Researcher: What is the target, and how does the starting design sit on it?

Modeller: The target is a nucleoside deoxyribosyltransferase from a viral metagenome, possibly one domain of it. The binder is a nanobody. Residues are numbered sequentially along each chain as shown.

Target sequence: MLKVYVAGKISADTPAEMFANIRRGIALTVDIIRLGHAPYPTFTNFLWSLHEEIPNETFYSMDLAWLASADVMVVVPEGHDQSFGVHELEVPLCEELGIPVCMGIEDFKDWLHKYELLHEKKS

Starting binder sequence: QVQLAESGGGLVQAGGSLRLSCAASGRDFSIITMGWFRQAPGKERDFVAGIVWEIGFTYYADSVKGRFTITRDNYKNTLYLQMDSLKPEDTAVYYCKGRFIDEGSGKAFDVWGQGTLVTVSS

Computed backbone of the complex, before any changes:
């Protein structure tokens, strides 16, 4: 069972667009669950703000700590190029730590297949 | 706009210890992460240890786990690397690196220190 960090665009100009981004993240998260792995979805962070306002900097720090412990990052493709978190925080940390980055569920399935073959041969 | 100043390098015998320091100075910045990298002669620069600054979460390269400890002083904006049980293969120039946000522009950027030499004799 791999620890899978799920990233992508969240913020948007309208609440409807933001929820569409979140729904895409949830769908990717469920796909990873069905593949038998443990996702960390960043897309639910807004829920904490329902209790009290939390600075974005704190959310980024919490997410980076989880990413540093992850086996792989999977990115929702839609809007990823407009995500400050993905490009300025998460991808750089993955490069530093050698954490693989997959773009979308099909790229993850391809990577996972190769990973499982290599590790099944060793066990 | 942010400057990193490393210190604490030197010559030490195998099995010994050293403590590196890296002070961040400047104005109107936030620290996202800071870390240590090293470059041995003829090799590429390798990650050693890092910290997610705000929450103090630490992460290490496998080659140094259990021997090196990264810490920070949030008040002084200073990063430390305690290196214990040093081996000749730890000989390298050690670089401090930080990833920051410029509070004026909101943009992220990297800064590297000048490096400090650590030599571990057998």
């Amino acid at each position: 069972m791999l620890k899978v960090y799920v990233a992508g665009k969240i913020s948007a100009d309208t609440p409807a667009e933001m929820f569409a981004n979140i729904r895409r993240g949830i769908a990717l998260t469920v796909d990873i669950i069905r593949l038998g792995h443990a996702p960390y979805p960043t897309f639910t962070n807004f829920l904490w703000s329902l209790h009290e306002e939390i600075p974005n900097e704190t959310f980024y720090s919490m997410d980076l700590a989880w990413l540093a412990s992850a086996d792989v990052m999977v990115v929702v493709p839609e809007g990823h190029d407009q995500s400050f978190g993905v490009h300025e925080l998460e991808v750089p940390l993955c490069e530093e730590l050698g954490i693989p980055v997959c773009m979308g569920i099909e790229d993850f399935k391809d990577w996972l297949h190769k990973y499982e073959l290599l590790h099944e041969k060793k066990s | 706009q942010v400057q990193l100043a490393e210190s604490g390098g030197g010559l030490v015998q195998a099995g010994g210890s050293l403590r590196l320091s890296c002070a961040a100075s400047g104005r109107d910045f936030s620290i996202i992460t800071m870390g240590w990298f090293r470059q041995a002669p003829g090799k590429e620069r390798d990650f050693v240890a890092g910290i997610v600054w705000e929450i103090g979460f630490t992460y290490y390269a496998d080659s140094v786990k259990g021997r090196f400890t990264i810490t920070r002083d949030n008040y002084k904006n200073t990063l430390y690397l305690q290196m214990d049980s040093l081996k000749p293969e730890d000989t390298a120039v050690y670089y401090c690196k930080g990833r920051f946000i410029d509070e004026g522009s909101g943009k992220a950027f990297d800064v590297w220190g000048q490096g400090t030499l650590v030599t571990v004799s057998s």

Modeller: All structures here, and the direction of every binding change, are computed predictions that no measurement has confirmed. In the model, the nanobody lies across helices of the target. From its CDR2 loop, Val52, Ile55 and Phe57 rest against target Ser61, Leu64 and Ala65, while Tyr59 reaches target Ala68, Leu93 and Leu97. Glu54 hydrogen-bonds to target Thr58 and Ser61, though it sits near the like-charged Glu57 of the target. In CDR3, Lys97 forms a salt bridge with target Glu96, Arg99 forms one with target Glu88, and Ile101 touches target Phe84. Ile32 in CDR1 meets target Leu89, and framework Phe37 and Phe47 cover target Glu96 and Leu97.

Researcher: Would Phe57 to Tyr in CDR2, together with Gly106 to Asn in CDR3, leave the nanobody binding any differently from the starting design?

Modeller: No, the predicted binding is essentially unchanged, so the starting design remains the best. Tyr57 still rests on target Ala65, as Phe57 does, and residue 106 makes only slight contact with target Phe84 either way. Probably the aromatic ring is what matters at 57, and tyrosine keeps it.

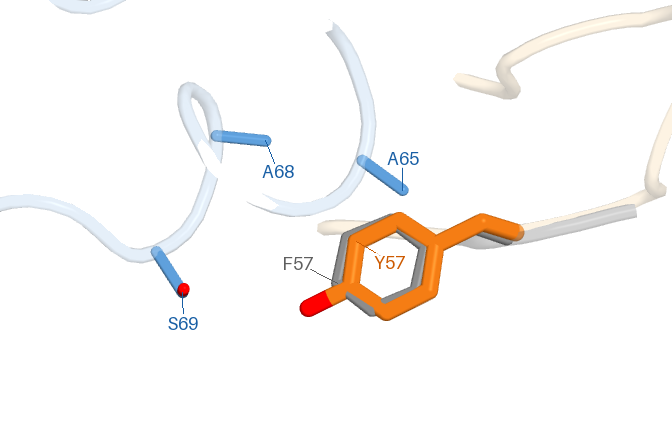
Phe57 to Tyr, with the old side chain in gray, the new one in orange and target Ala65, Ala68 and Ser69 in blue. In every panel, a dashed line is a polar contact in that particular model; a bond that most other predictions lack is treated as absent in the text.

Researcher: What's the verdict on Ser30 to Glu with Ile32 to Leu, both in CDR1?

Modeller: Unfavorable: much weaker binding is predicted, and the starting design stays the best. Before the change, Ser30 just grazes target Glu57 and Ile32 sits against target Leu89. The model can't place this mutant reliably, so there are no new contacts to read. One plausible reason is that Glu30 brings a negative charge towards the target's own Glu57, but the pair doesn't show which substitution does the harm.

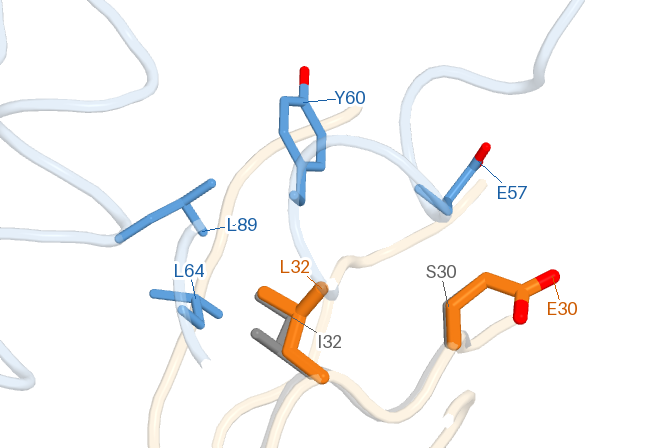
Ser30 to Glu and Ile32 to Leu, near target Glu57, Tyr60, Leu64 and Leu89.

Researcher: Could Phe57 to Tyr, Gly106 to Asn and Lys107 to Arg, the last two in CDR3, boost the binder's hold on the target?

Modeller: No, binding likely stays level, and the starting design is still the best. Tyr57 keeps its place on target Ala65, Asn106 only brushes target Phe84, and residue 107 has no steady partner before or after. Nearby Ala108 picks up a contact with target Glu88. Lysine and arginine are both positively charged, which may be why that swap changes so little.

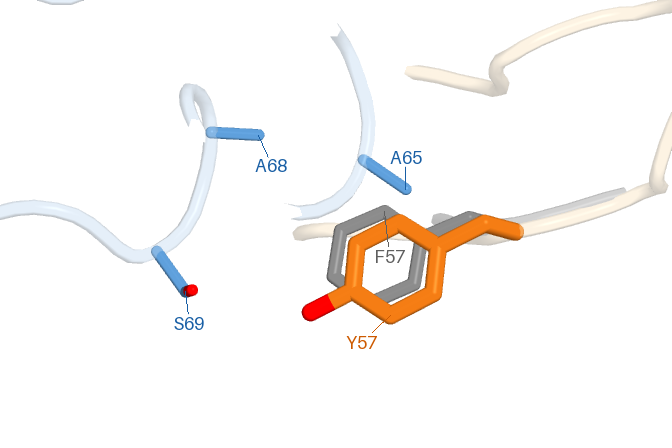
Phe57 to Tyr in the triple mutant, beside target Ala65, Ala68 and Ser69.

Researcher: Would Glu54 to His and Ile55 to Gln, neighbours in CDR2, leave the nanobody binding differently from the best design so far?

Modeller: Yes, far more weakly, by prediction; the starting design holds. Glu54 begins with hydrogen bonds to target Thr58 and Ser61, and Ile55 with a greasy contact on Ser61. The mutant has no trustworthy placement. Glutamine is polar where isoleucine is not, which probably costs some of that contact, but the two effects can't be separated.

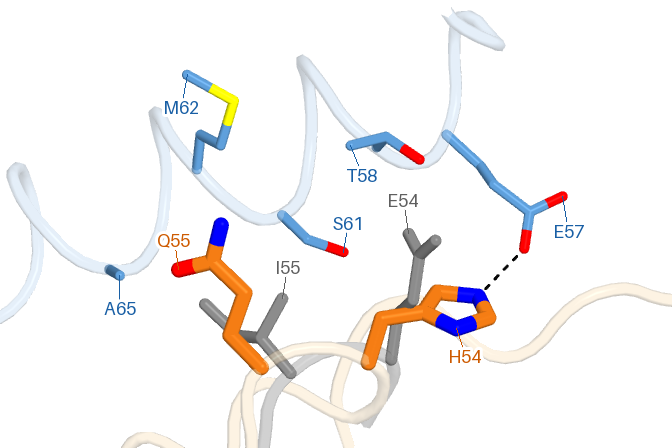
Glu54 to His and Ile55 to Gln, near target Glu57, Thr58, Ser61, Met62 and Ala65.

Researcher: What's the verdict on Glu54 to Ile in CDR2 with Ile101 to Ala in CDR3?

Modeller: Unfavorable: binding is predicted to be much weaker, and the starting design remains the best. Isoleucine can't make the hydrogen bonds that Glu54 makes to target Thr58 and Ser61, and alanine is too small to fill the space Ile101 takes up against target Phe84. Either loss could contribute. The docked position is too uncertain to say more.

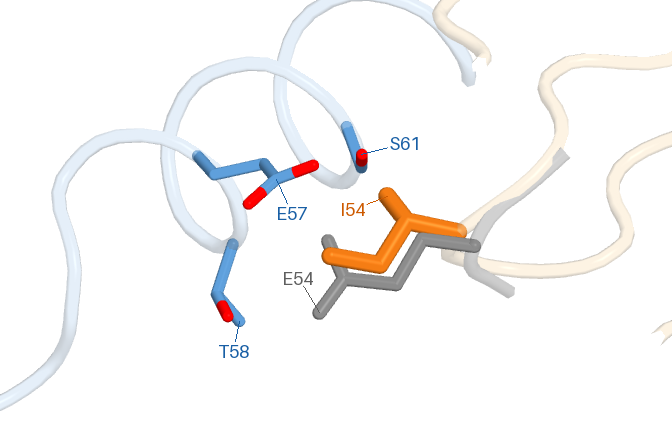
Glu54 to Ile, laid onto the earlier design's pose, with target Glu57, Thr58 and Ser61.

Researcher: Could Ser30 to Met in CDR1, with Glu54 to His in CDR2, strengthen binding?

Modeller: No, it likely reduces binding, so the starting design is kept. This mutant can be placed. Met30 gains a fuller contact with target Glu57, and Ala108 now touches target Glu88. His54 still leans on target Ser61, but the hydrogen bonds of Glu54 to target Thr58 and Ser61 are gone. That loss probably outweighs the gains.

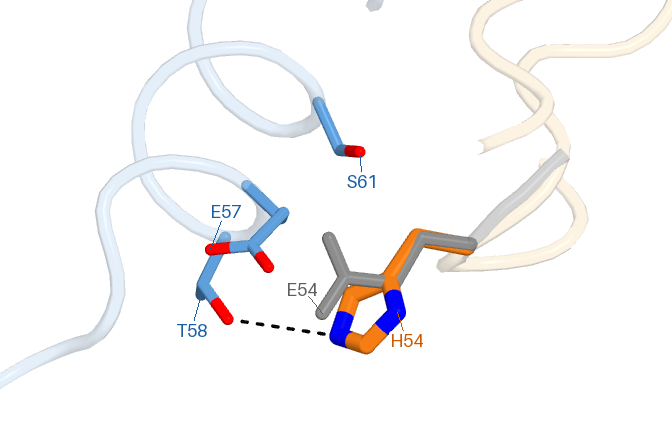
Glu54 to His, with target Glu57, Thr58 and Ser61.

Researcher: Would Ser105 to Arg, Gly106 to Asn and Lys107 to Arg, three adjacent CDR3 substitutions, leave the nanobody binding differently from the starting design?

Modeller: Yes, more strongly, by prediction. This mutant becomes the best design so far, and all three substitutions are carried forward. Asn106 now sits firmly against target Phe84 and Arg107 grazes it, while Arg105 has no steady contact. Asn106 and Arg107 leave binding level when they come with Tyr57, so Arg105 may matter, perhaps because its added positive charge suits a target surface rich in glutamates. No mutant tests it alone.

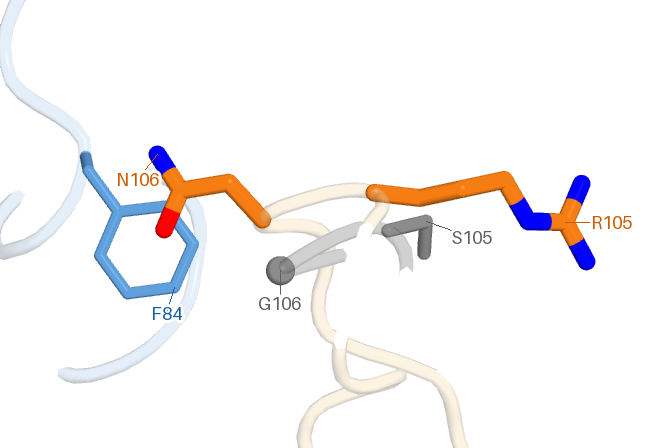
Ser105 to Arg and Gly106 to Asn, beside target Phe84.

Researcher: On that new background, what's the verdict on Val52 to Thr in CDR2 with Arg99 to Phe in CDR3?

Modeller: Unfavorable: far weaker binding is predicted, and the Arg105, Asn106, Arg107 design stays the best. Val52 starts out against target Ser61, Leu64 and Ala65. Arg99 pairs with target Glu88 and also lies on target Pro92. Phenylalanine has no charge to offer Glu88, a likely part of the problem, though threonine's share is unknown and the model finds no dependable position for the mutant.

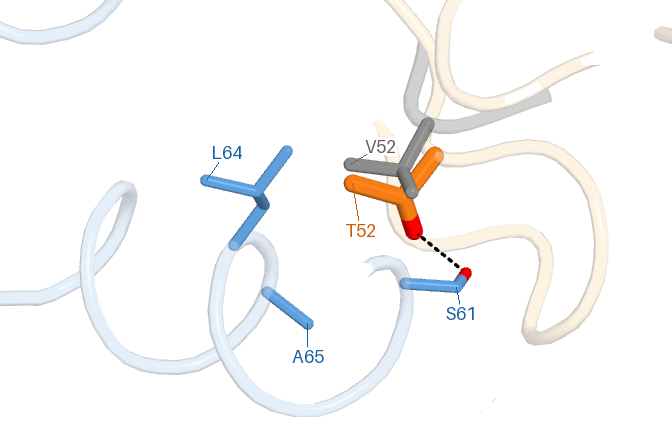
Val52 to Thr, facing target Ser61, Leu64 and Ala65.

Researcher: Could Ile55 to Asp in CDR2 and Arg99 to Ile in CDR3 boost binding?

Modeller: No, they likely reduce it severely, and the best design is unchanged. Asp55 puts a negative charge where Ile55 makes an apolar contact with target Ser61, not far from target Glu57. Ile99 gives up the salt bridge to target Glu88. Both changes look costly on charge grounds, but the prediction gives no reliable pose and no way to divide the blame.

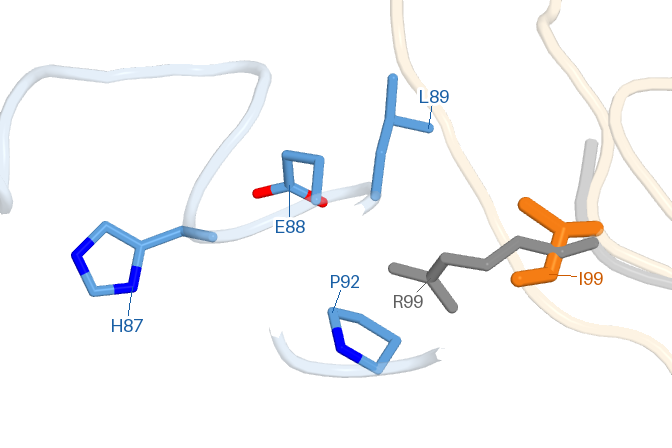
Arg99 to Ile, laid onto the earlier design's pose, near target His87, Glu88, Leu89 and Pro92.

Researcher: Would Val52 to Ile and Ile55 to Leu, both conservative swaps in CDR2, leave binding any different from the best design so far?

Modeller: Yes, weaker, by prediction, so neither is kept. The contacts don't explain it: Ile52 still meets target Ser61, Leu64 and Ala65, Leu55 keeps Ser61 and adds target Met62, and Glu54 gains a hydrogen bond to the backbone of target Thr58. Perhaps the slightly larger Ile52 fits less comfortably, but that is only a guess.

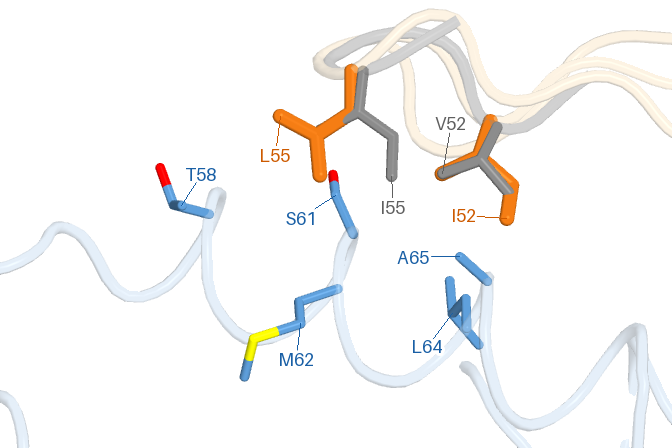
Val52 to Ile and Ile55 to Leu, around target Thr58, Ser61, Met62, Leu64 and Ala65.

Researcher: What's the verdict on Phe57 to Asn in CDR2 with Arg99 to Asn and Ile101 to Val in CDR3?

Modeller: Unfavorable: much weaker binding is expected, and the best design stands. Three contacts are disturbed at once: Phe57 on target Ala65, Arg99 with target Glu88, and Ile101 on target Phe84. Asparagine is neither aromatic at 57 nor charged at 99, which may account for much of the drop. The mutant's pose is too unsure to apportion it.

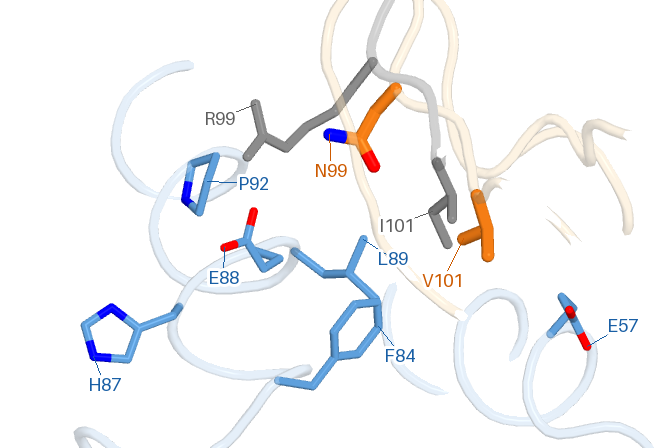
Arg99 to Asn and Ile101 to Val, near target Glu57, Phe84, His87, Glu88, Leu89 and Pro92.

Researcher: Could Glu54 to Leu in CDR2, with Arg99 to Leu in CDR3, improve binding?

Modeller: No, binding likely weakens, and the best design is retained. Leu54 still covers target Thr58 and Ser61 but makes no hydrogen bonds to them. Leu99 shifts to target Leu89 and loses the salt bridge with target Glu88. Ile32 moves from target Leu89 to Glu57, and Ala108 reaches target Phe84. Apolar contact probably doesn't repay the lost polar bonds.

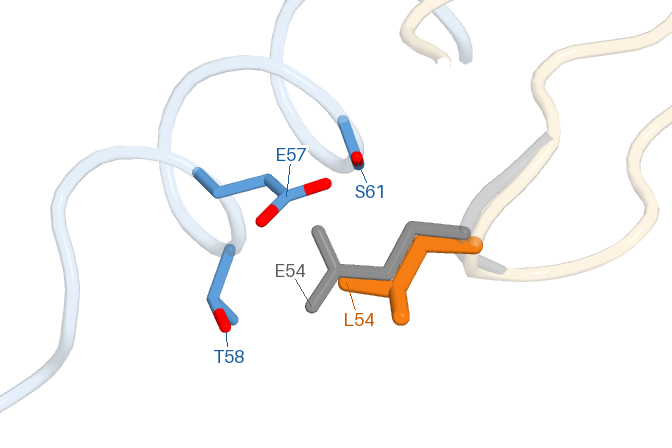
Glu54 to Leu, with target Glu57, Thr58 and Ser61.

Researcher: Would Val52 to Asp in CDR2, with Ile101 to Leu and Asn106 to Phe in CDR3, leave the nanobody binding differently?

Modeller: Yes, far more weakly, by prediction, so the best design doesn't change. Val52 lies against target Leu64 and Ala65, and a charged aspartate is a poor match for such apolar neighbours. That is the likeliest culprit, but Ile101 and Asn106 both touch target Phe84 beforehand, and changes there may contribute. No confident placement exists to settle it.

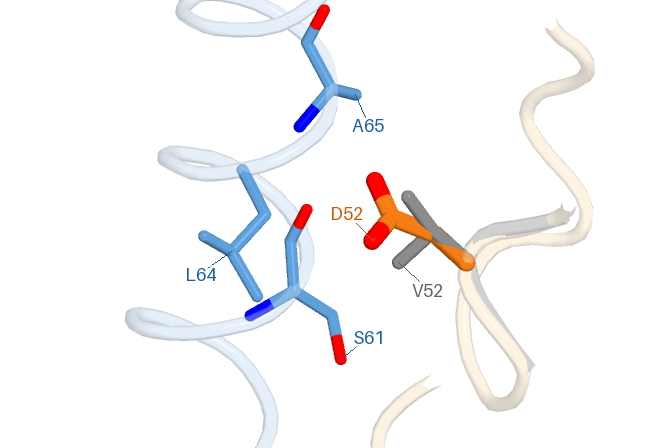
Val52 to Asp, laid onto the earlier design's pose, with target Ser61, Leu64 and Ala65.

Researcher: What's the verdict on Asp28 to Thr and Ile31 to Thr, both in CDR1?

Modeller: Favorable: stronger binding is predicted. This mutant becomes the best design so far, and both threonines join the three CDR3 substitutions. Neither position has a steady target contact before or after, so direct contacts don't explain the gain. Elsewhere, the backbone of Ala108 gains a hydrogen bond to target Glu88, while Glu103 comes near the like-charged target Glu57. Removing the negative charge of Asp28 may ease repulsion from the acidic target surface.

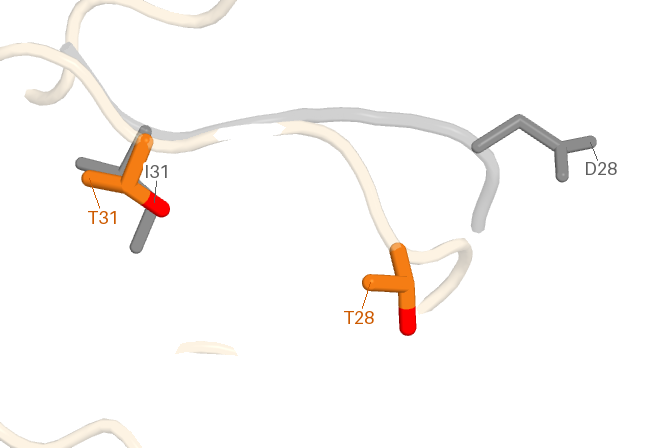
Asp28 to Thr and Ile31 to Thr, with no target residue close enough to be drawn.

Researcher: Could Thr33 to Val in CDR1, Val52 to Leu in CDR2 and Arg107 to Tyr in CDR3 boost binding further?

Modeller: No, they likely reduce it greatly, and the best design so far is kept. Leu52 holds target Leu64 and Ala65 but loses Ser61. Val33 loses a slight touch on target Leu64, and Tyr107 keeps a light one on target Phe84 but not on Glu88. Glu54 drops its hydrogen bond to target Ser61, and Ala108 its backbone bond to target Glu88. New contacts from Ile32 to target Tyr60 and Ala108 to Phe84 evidently don't compensate. The lost hydrogen bonds are a plausible reason.

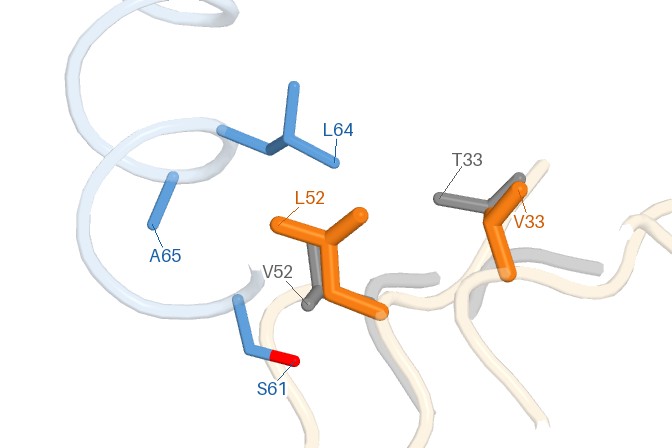
Thr33 to Val and Val52 to Leu, near target Ser61, Leu64 and Ala65.

Researcher: Would Thr33 to Ile in CDR1, with Glu54 to His and Tyr59 to Val in CDR2, leave binding any different from the best design so far?

Modeller: Yes, much weaker, by prediction, and none of the three is kept. Tyr59 spans target Ala68, Leu93 and Leu97, and valine is far too small to cover the same area. Glu54 also stands to lose its hydrogen bonds to target Thr58 and Ser61. The pose is unreliable, so their shares stay open.

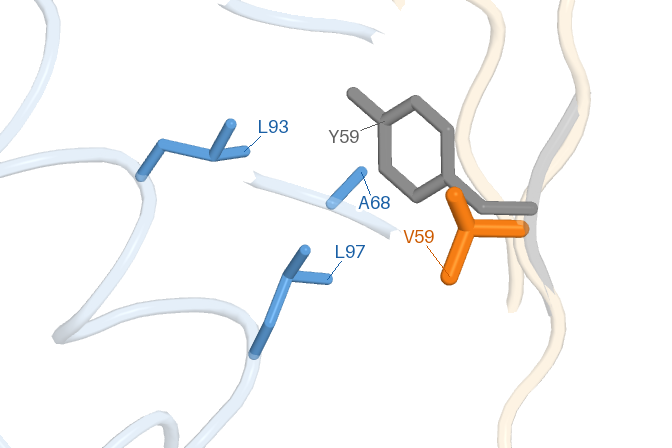
Tyr59 to Val, with target Ala68, Leu93 and Leu97.

Researcher: Which design finishes as the overall best?

Modeller: The one carrying Asp28 to Thr, Ile31 to Thr, Ser105 to Arg, Gly106 to Asn and Lys107 to Arg. It is predicted to bind far better than the starting design, with moderate confidence in its interface.

Final binder sequence: QVQLAESGGGLVQAGGSLRLSCAASGRTFSTITMGWFRQAPGKERDFVAGIVWEIGFTYYADSVKGRFTITRDNYKNTLYLQMDSLKPEDTAVYYCKGRFIDEGRNRAFDVWGQGTLVTVSS

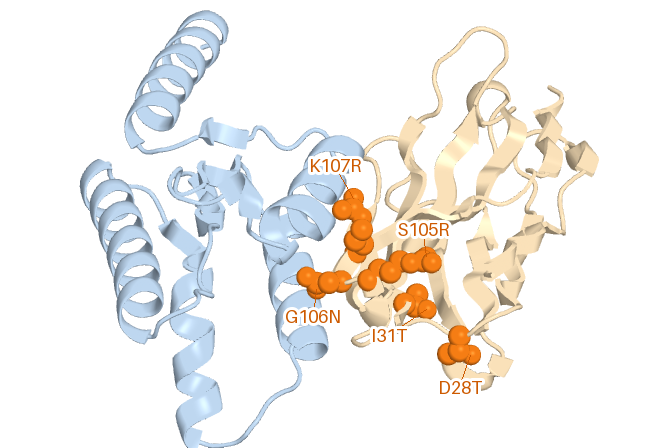
The whole final complex, with the target in pale blue, the binder in pale orange and the changed side chains as orange spheres.

Researcher: So what does this target want from a binder?

Modeller: The predictions favor a snug apolar patch in CDR2, framed by well-placed polar groups. Position 52 wants valine: threonine, isoleucine, leucine and aspartate all appear only in weaker mutants. Position 55 favors isoleucine over glutamine, aspartate or leucine. Position 57 accepts phenylalanine or tyrosine, and Tyr59 looks worth keeping for its reach. At 54, glutamate's hydrogen bonds to target Thr58 and Ser61 seem valuable, since histidine, isoleucine and leucine all accompany losses.

In CDR3, Arg99 suits target Glu88, and no uncharged replacement holds up. Ile101 is best left alone against target Phe84. Asn106 is tolerated and belongs to the improved trio, while phenylalanine there appears only in a failed mutant. Lys97, Phe37 and Phe47 also make contacts, but they are never varied, so their importance is untested.

Around the rim, the predictions favor adding positive charge and removing negative charge, in keeping with the target's glutamates, though the threonines at 28 and 31 are never separated. What to avoid is acid in the apolar patch, and trading the polar anchors for grease. Nearly all these substitutions are tested in combination, so each single-position lesson remains a working hypothesis.